Designing a nanobody against a plasmid stabilization protein from Anaerovibrio

An isoleucine stands out on a helical surface of the target, a plasmid stabilization system protein from Anaerovibrio, and several side chains of the starting nanobody gather around it. No binding was measured: every structure and effect described here comes from a computational prediction.

The target sequence, possibly a single domain: MKYTVIVSPNAKEQLVTKAAELTIVQDEALGQKFIDAFISGKESLENMPERGARRLKYLPPMYRLIPFWLHLWLVYRVNKKEKVVYIDLVLDDRSDYGSLFDT

The starting nanobody: QVQLVETGGGLVQAGGSLRLSCAASGSTSSINFMGWFRQAPGKEREFVATIYIGNGRTYYADSVKGRFTISRDNGKNMVYLQMHSLKPEDTAIYYCAAHEFDLDTVAKRYKYWGQGTQVTVSS

Here is the predicted structure of the unmutated complex.
Amino acid sequence: MKYTVIVSPNAKEQLVTKAAELTIVQDEALGQKFIDAFISGKESLENMPERGARRLKYLPPMYRLIPFWLHLWLVYRVNKKEKVVYIDLVLDDRSDYGSLFDT
Amino acid sequence: QVQLVETGGGLVQAGGSLRLSCAASGSTSSINFMGWFRQAPGKEREFVATIYIGNGRTYYADSVKGRFTISRDNGKNMVYLQMHSLKPEDTAIYYCAAHEFDLDTVAKRYKYWGQGTQVTVSS
């Protein structure tokens, strides 16, 4: 029924870096809000992970995305057979998508 | 069970330089950021600089950019703060800090502090 959600090493590094930037450099309370938002987004993918849009022309077609923070999206793929979701990337919707992926 | 020991503080004239060192010991394998905070008399502790252990990316408070450089020793769990062009307003106790962020099942954040080293900048 529920999907197992795995955060791939690349996405984990991006998330840790952003969480630390908010917590250490700016504001501990802001860092906590970011972590809570990520946890909520991750947990939401345990159910109905195929709801996420496939809207980015420069991503491989299996990738879907959901928002979780201002301008930030979890980019993930679904393995239906294994009941696993892989969060592979955090995407800033203001960034150059070509620079985030080898084309 | 992470211990941090700072060295290198002291008295210096305005415009001078100091290098602070921080040695980390204990269960250090899960530390992903090491850096420095400072606290002047009557003020809150403020961020100075930190370095991500994973890829070496550095972060600085605006007040020290261009004057301070954080670096680390790959083999020794050592972090350094090279301070140049010191000003009287840099006078503070400088604390080494280490952070552990874990985002797996429970988002836990651990922070560890050294005892601090005094930096005094005379005019």

Residues are numbered sequentially along each chain, with no antibody scheme. The isoleucine is target I24, surrounded by binder F33, F37, F47, T50, H99 and F101. Nearby, the target offers hydrophobic V16, A20, V25 and I35, along with charged K12, E13, E21 and E28. All mutations are in the binder, and each mutant is made from and compared with the current lead, initially the starting design.

The first mutant is D104->Y, in CDR3, where the aspartate forms a salt bridge with target K12. It is predicted to impair binding and is not kept. The nanobody can no longer be placed reliably on the target. Tyrosine is bulky and uncharged, so losing the ion pair or crowding the loop could be responsible.

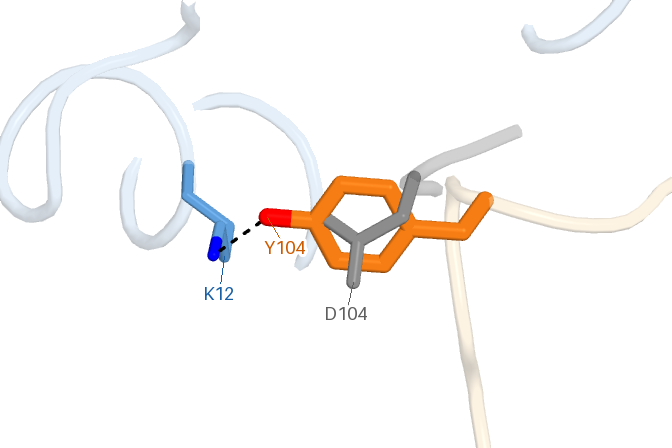
D104->Y beside target K12, with the old side chain in gray, the new one in orange and target residues in blue. Only one of the repeated predictions is pictured each time, with dashes for its possible hydrogen bonds; the text goes by what most predictions agree on, which may be fewer bonds.

Next come F33->L, T50->N and R109->T. In CDR1, F33 rests against target A20 and I24; T50 in CDR2 also meets I24; and R109 in CDR3 hydrogen-bonds to target Q32 while lying against I35. This mutant comes out behind in the prediction, with an uncertain binding position. A less hydrophobic setting for I24 may contribute, but the three effects cannot be separated.

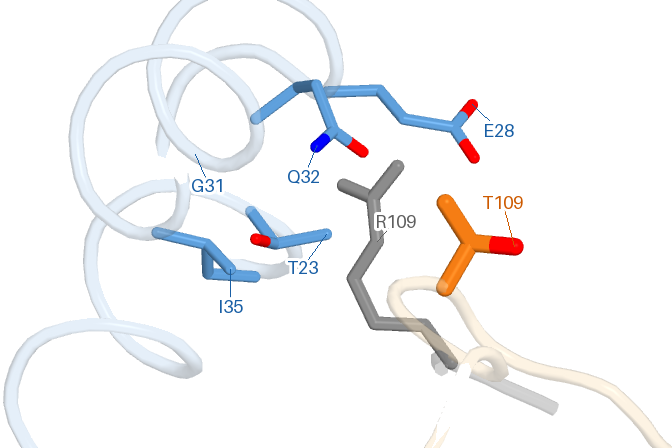
R109->T, laid onto the earlier design's pose, with target T23, E28, G31, Q32 and I35.

H99->N and F101->V replace two CDR3 rings. H99 touches target I24, and F101 spreads across target V16, A20, T23 and I24. The pair is predicted to be deleterious, and no dependable complex emerges. Both replacements are smaller, so together they may leave this stretch of helix poorly covered.

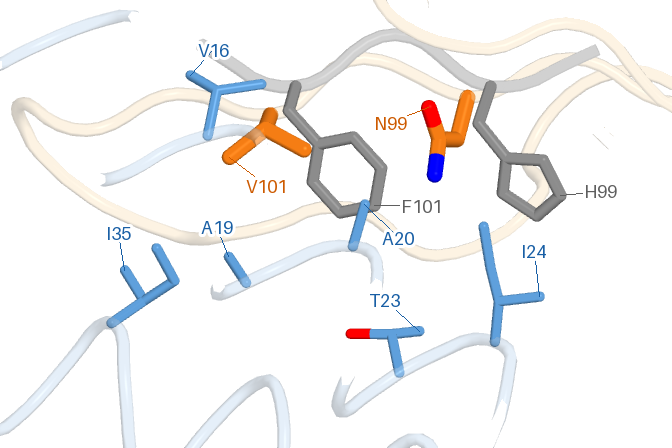
F101->V and H99->N with target V16, A19, A20, T23, I24 and I35.

F33->L now appears alone, removing the ring that lies against target A20 and I24. It is inferior by the score, and its placement is again doubtful. Here the loss belongs to a single mutation. Leucine is still hydrophobic, which suggests that the size or flat shape of phenylalanine matters.

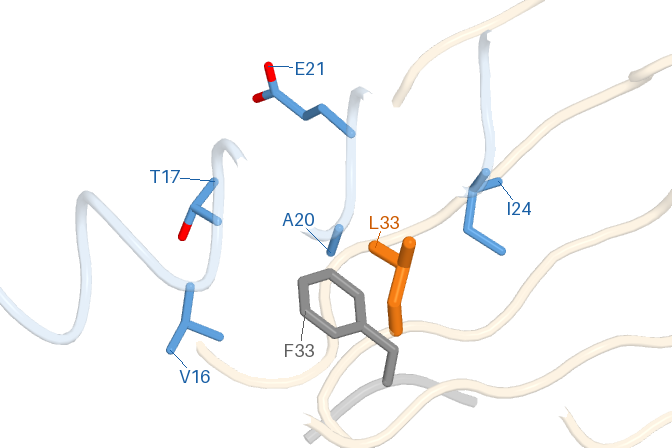
F33->L with target V16, T17, A20, E21 and I24.

The following mutant combines Y59->N, H99->I and R109->W. Y59, in CDR2, contacts target E21 and V25; H99 meets I24; and R109 reaches Q32 and I35. The combination is predicted to impair binding. With no trustworthy pose to inspect, the contacts cannot explain why.

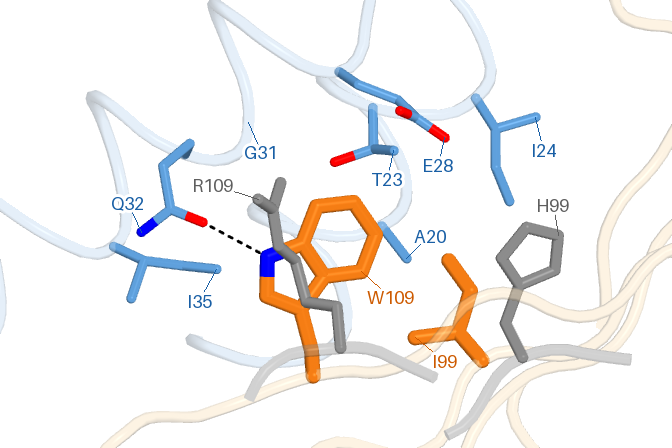
R109->W and H99->I with target A20, T23, I24, E28, G31, Q32 and I35.

Y52->L, H99->Y, L103->K and R109->A arrive together. Y52 in CDR2 lies against target E13, and L103 in CDR3 sits among target L15, V16 and I35, while H99 and R109 have the partners just described. The mutant comes out behind in the prediction and lacks a well-defined pose. Putting a charged lysine among hydrophobic side chains is a plausible cost, though it is not tested separately.

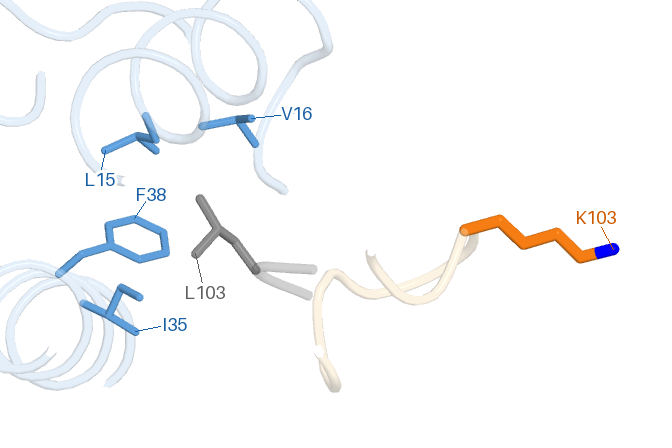
L103->K, laid onto the earlier design's pose, with target L15, V16, I35 and F38.

F101->N and L103->I alter the CDR3 residues that cover the target from L15 to I24 and across to I35. This pair is inferior by the score, and the model cannot settle on a complex. Asparagine brings a polar amide to a largely nonpolar surface, and isoleucine branches closer to the backbone than leucine. Either could spoil the fit.

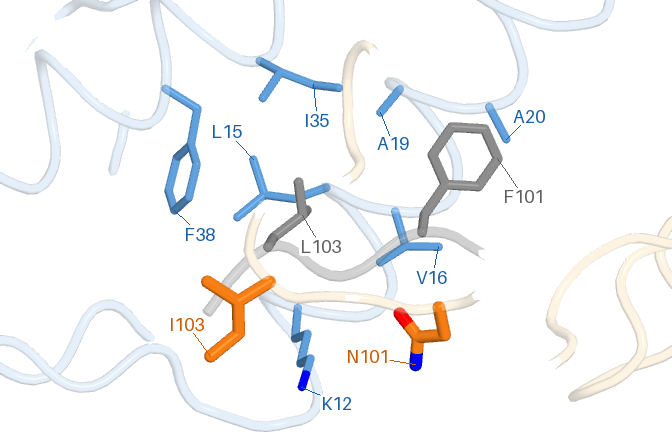
L103->I and F101->N, laid onto the earlier design's pose, with target K12, L15, V16, A19, A20, I35 and F38.

Four aromatic positions change in F33->W, Y52->G, Y59->W and F101->L. F33 and F101 both touch target A20 and I24, Y52 meets E13, and Y59 meets E21 and V25. The set is predicted to be deleterious, leaving the starting design as the current lead. Its pose is unreliable, and the outcome says little about any one mutation.

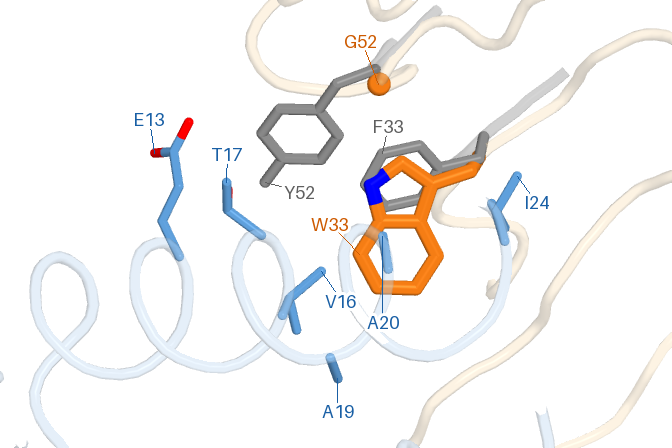
F33->W and Y52->G with target E13, V16, T17, A19, A20 and I24.

Y59->W is then made alone, replacing the tyrosine against target E21 and V25. It is predicted to improve binding and becomes the current lead. The tryptophan keeps V25 and touches target T17 in place of E21, while binder F101 picks up target A19. The larger ring probably spans more of the helix. A mutation from an unfavorable group can therefore help on its own.

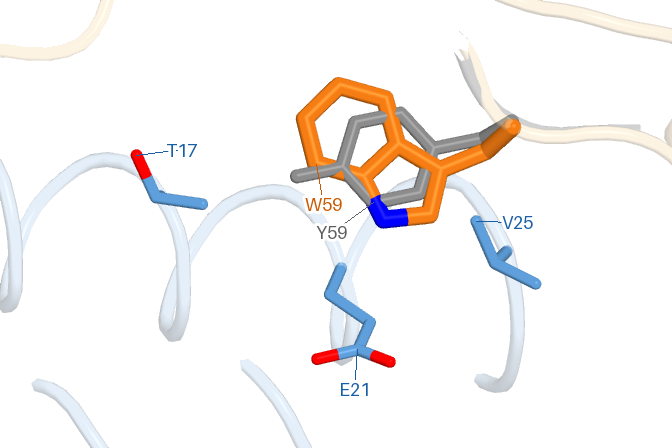
Y59->W with target T17, E21 and V25.

On this background, F101->L replaces a ring that contacts target A19, A20, T23 and I24. The mutation is predicted to be roughly neutral and is not carried forward. Leucine retains only A20 and I24. Elsewhere, binder Y52 gains target V16 and binder D104 loses its salt bridge to K12. A sizeable hydrophobic side chain seems sufficient here, perhaps because the neighbors adjust.

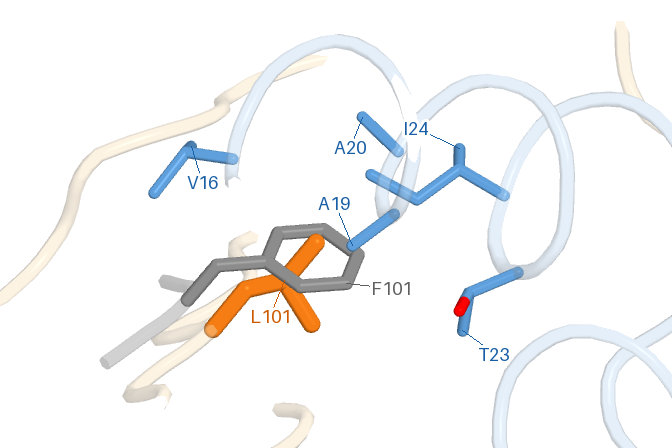
F101->L with target V16, A19, A20, T23 and I24.

The next mutant pairs H99->Y with R109->I. In the current lead, H99 touches target I24, and R109 lies against target T23 and hydrogen-bonds to Q32. It comes out far ahead in the prediction, and both mutations are kept. Y99 still meets I24, while I109 gives up the hydrogen bond and nestles against T23 and I35. In CDR2, R57 gains a salt bridge and W59 a hydrogen bond, both to target E21. A compact hydrophobic residue may suit the surface between T23 and I35 better than arginine, although neither mutation is isolated.

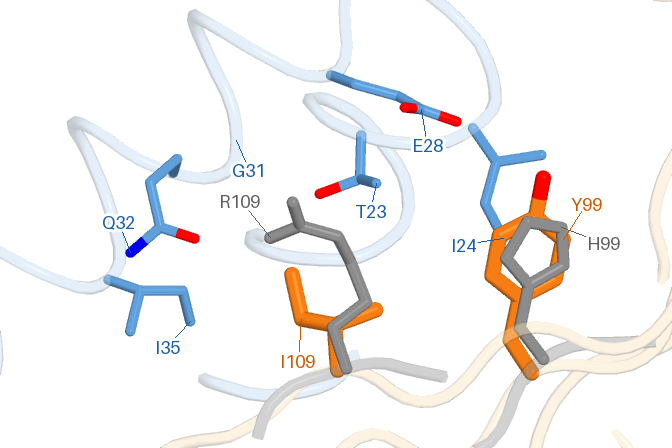
R109->I and H99->Y with target T23, I24, E28, G31, Q32 and I35.

G54->K and N55->R in CDR2 are combined with T105->P and A107->G in CDR3. G54 and T105 have no consistent target contact, N55 only grazes target E13, and A107 rests on target I39. The mutant is superior by the score and becomes the current lead. K54 and R55 both form salt bridges with E13, P105 brushes I39, and the G107 backbone hydrogen-bonds to target Q32. Binder D104 also pairs with target K42, and binder K111 gains packing against E28. Charge complementarity at E13 is a likely contributor, but proline and glycine may also help by reshaping CDR3.

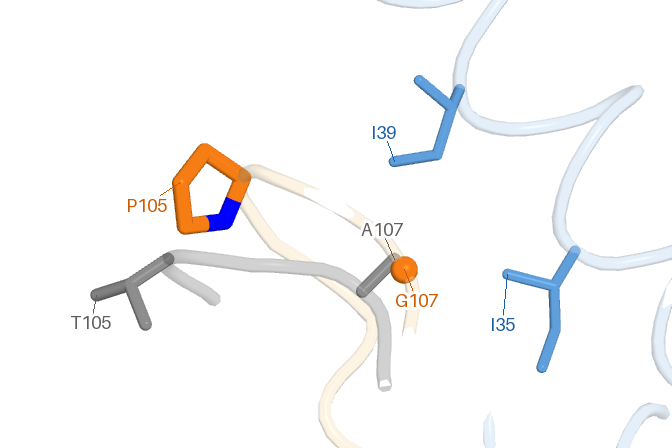
A107->G and T105->P with target I35 and I39.

W59->Y and Y99->H restore two starting residues, accompanied by V106->G in CDR3. W59 covers target T17, E21 and V25 and hydrogen-bonds to E21, Y99 touches I24, and V106 makes slight contact with I39. This mutant is predicted to improve binding, and all three mutations are carried forward. Y59 keeps the E21 contact and hydrogen bond, H99 stays on I24, and G106 remains marginal. Binder F33 gains target T17 and binder I109 gains G31 and Q32, whereas binder L103 loses V16 and I35 and the bridge from D104 to target K42 disappears. The extra glycine may let CDR3 settle differently. Evidently this background can do without tryptophan at 59 and tyrosine at 99.

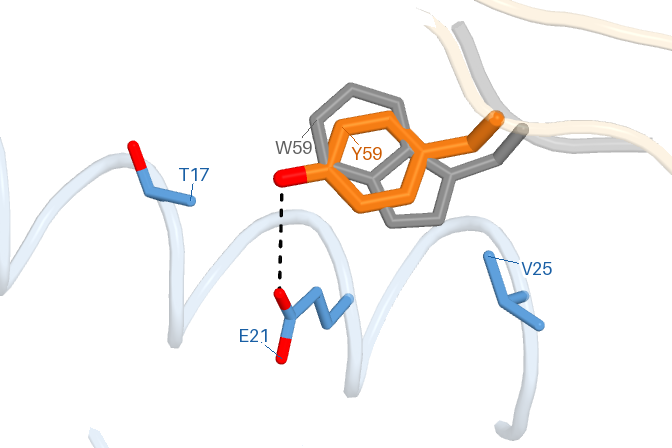
W59->Y with target T17, E21 and V25.

K108->T changes a CDR3 lysine that only skims target Q32. The mutant comes out about level in the prediction, so K108 stays. Threonine does form a hydrogen bond with Q32, but such a bond may merely replace one with water and bring little net gain.

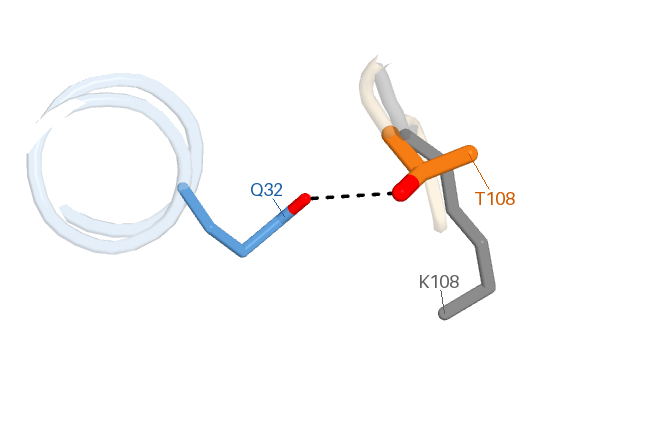
K108->T with target Q32.

Y52->F, R55->G and I109->L are made together. Y52 lightly contacts target E13, V16 and T17; R55 forms a salt bridge with E13; and I109 fits against target T23, G31, Q32 and I35. The mutant is far inferior by the score, has no reliable pose and is dropped. Removing the arginine's charge is one candidate cause and changing the branching at 109 is another, while the lost tyrosine hydroxyl cannot be excluded.

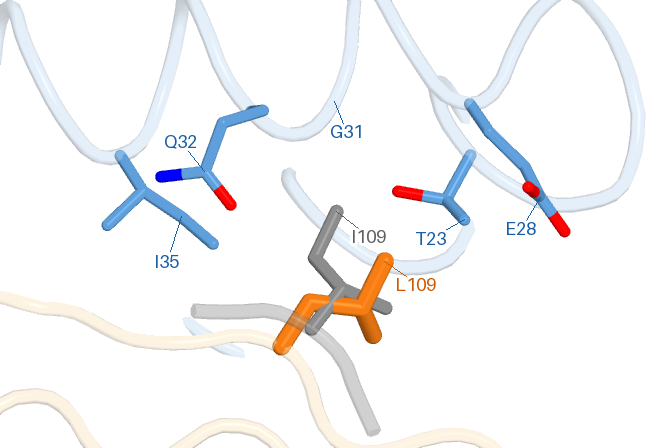
I109->L with target T23, E28, G31, Q32 and I35.

K54->R is paired with F101->D. K54 lies along target E13 and forms a salt bridge with it, while F101 covers target V16, A19, A20, T23 and I24. The pair is predicted to be strongly deleterious, with an uncertain pose, and is not kept. Since arginine preserves the charge at 54, suspicion falls on the aspartate, which would be costly to bury against a nonpolar surface.

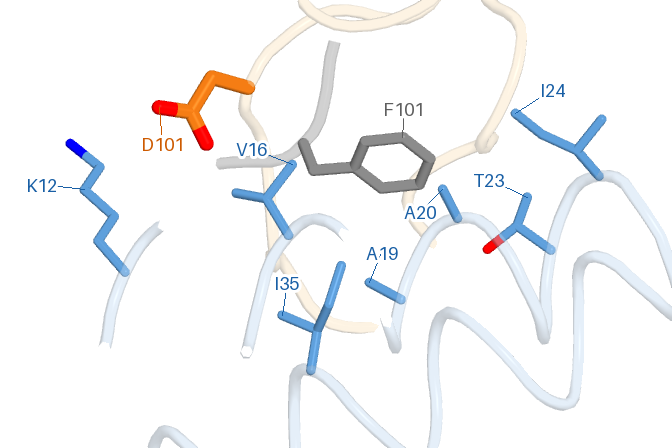
F101->D, laid onto the earlier design's pose, with target K12, V16, A19, A20, T23, I24 and I35.

The best design overall is the current lead established by W59->Y, Y99->H and V106->G. Its net differences from the start are G54->K, N55->R, T105->P, V106->G, A107->G and R109->I. It comes out far ahead of the starting nanobody in the prediction, and its interface is modelled with confidence.

Its sequence: QVQLVETGGGLVQAGGSLRLSCAASGSTSSINFMGWFRQAPGKEREFVATIYIKRGRTYYADSVKGRFTISRDNGKNMVYLQMHSLKPEDTAIYYCAAHEFDLDPGGKIYKYWGQGTQVTVSS

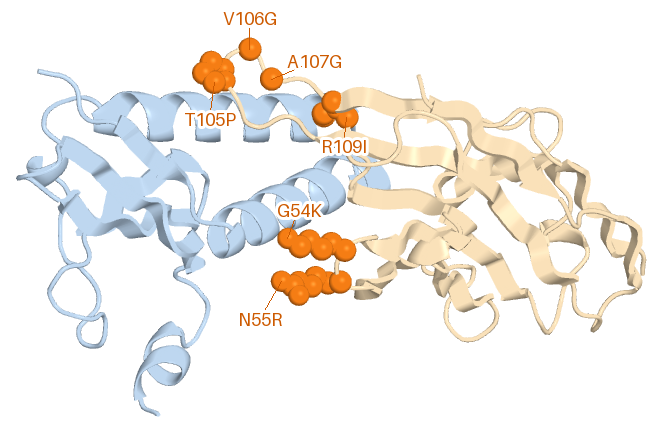
The whole final complex, with the target in pale blue, the binder in pale orange and side chains that differ from the start as orange spheres.

For this target, the predictions favor a largely hydrophobic enclosure around I24, built from binder F33, F37, F47, T50, H99 and F101. Binder position 33 prefers phenylalanine to leucine, whereas 101 accepts either. Binder L103 extends the nonpolar contact to target L15 and F38, and I109 fills the surface formed by target T23, G31, Q32 and I35.

Around that core, the favored designs meet acidic target residues with positive charge: binder K54 and R55 at E13, and K111 at E28. Position 59 suits an aromatic residue that can hydrogen-bond to target E21. Proline at 105 followed by two glycines accompanies the best result, with the G107 backbone reaching target Q32.

The predictions argue against leucine at binder position 33 and tyrosine at 104, each tested alone. Small, polar or charged residues at 101, lysine at 103 and removal of the charge at 55 also look best avoided, although that evidence comes only from combined mutations.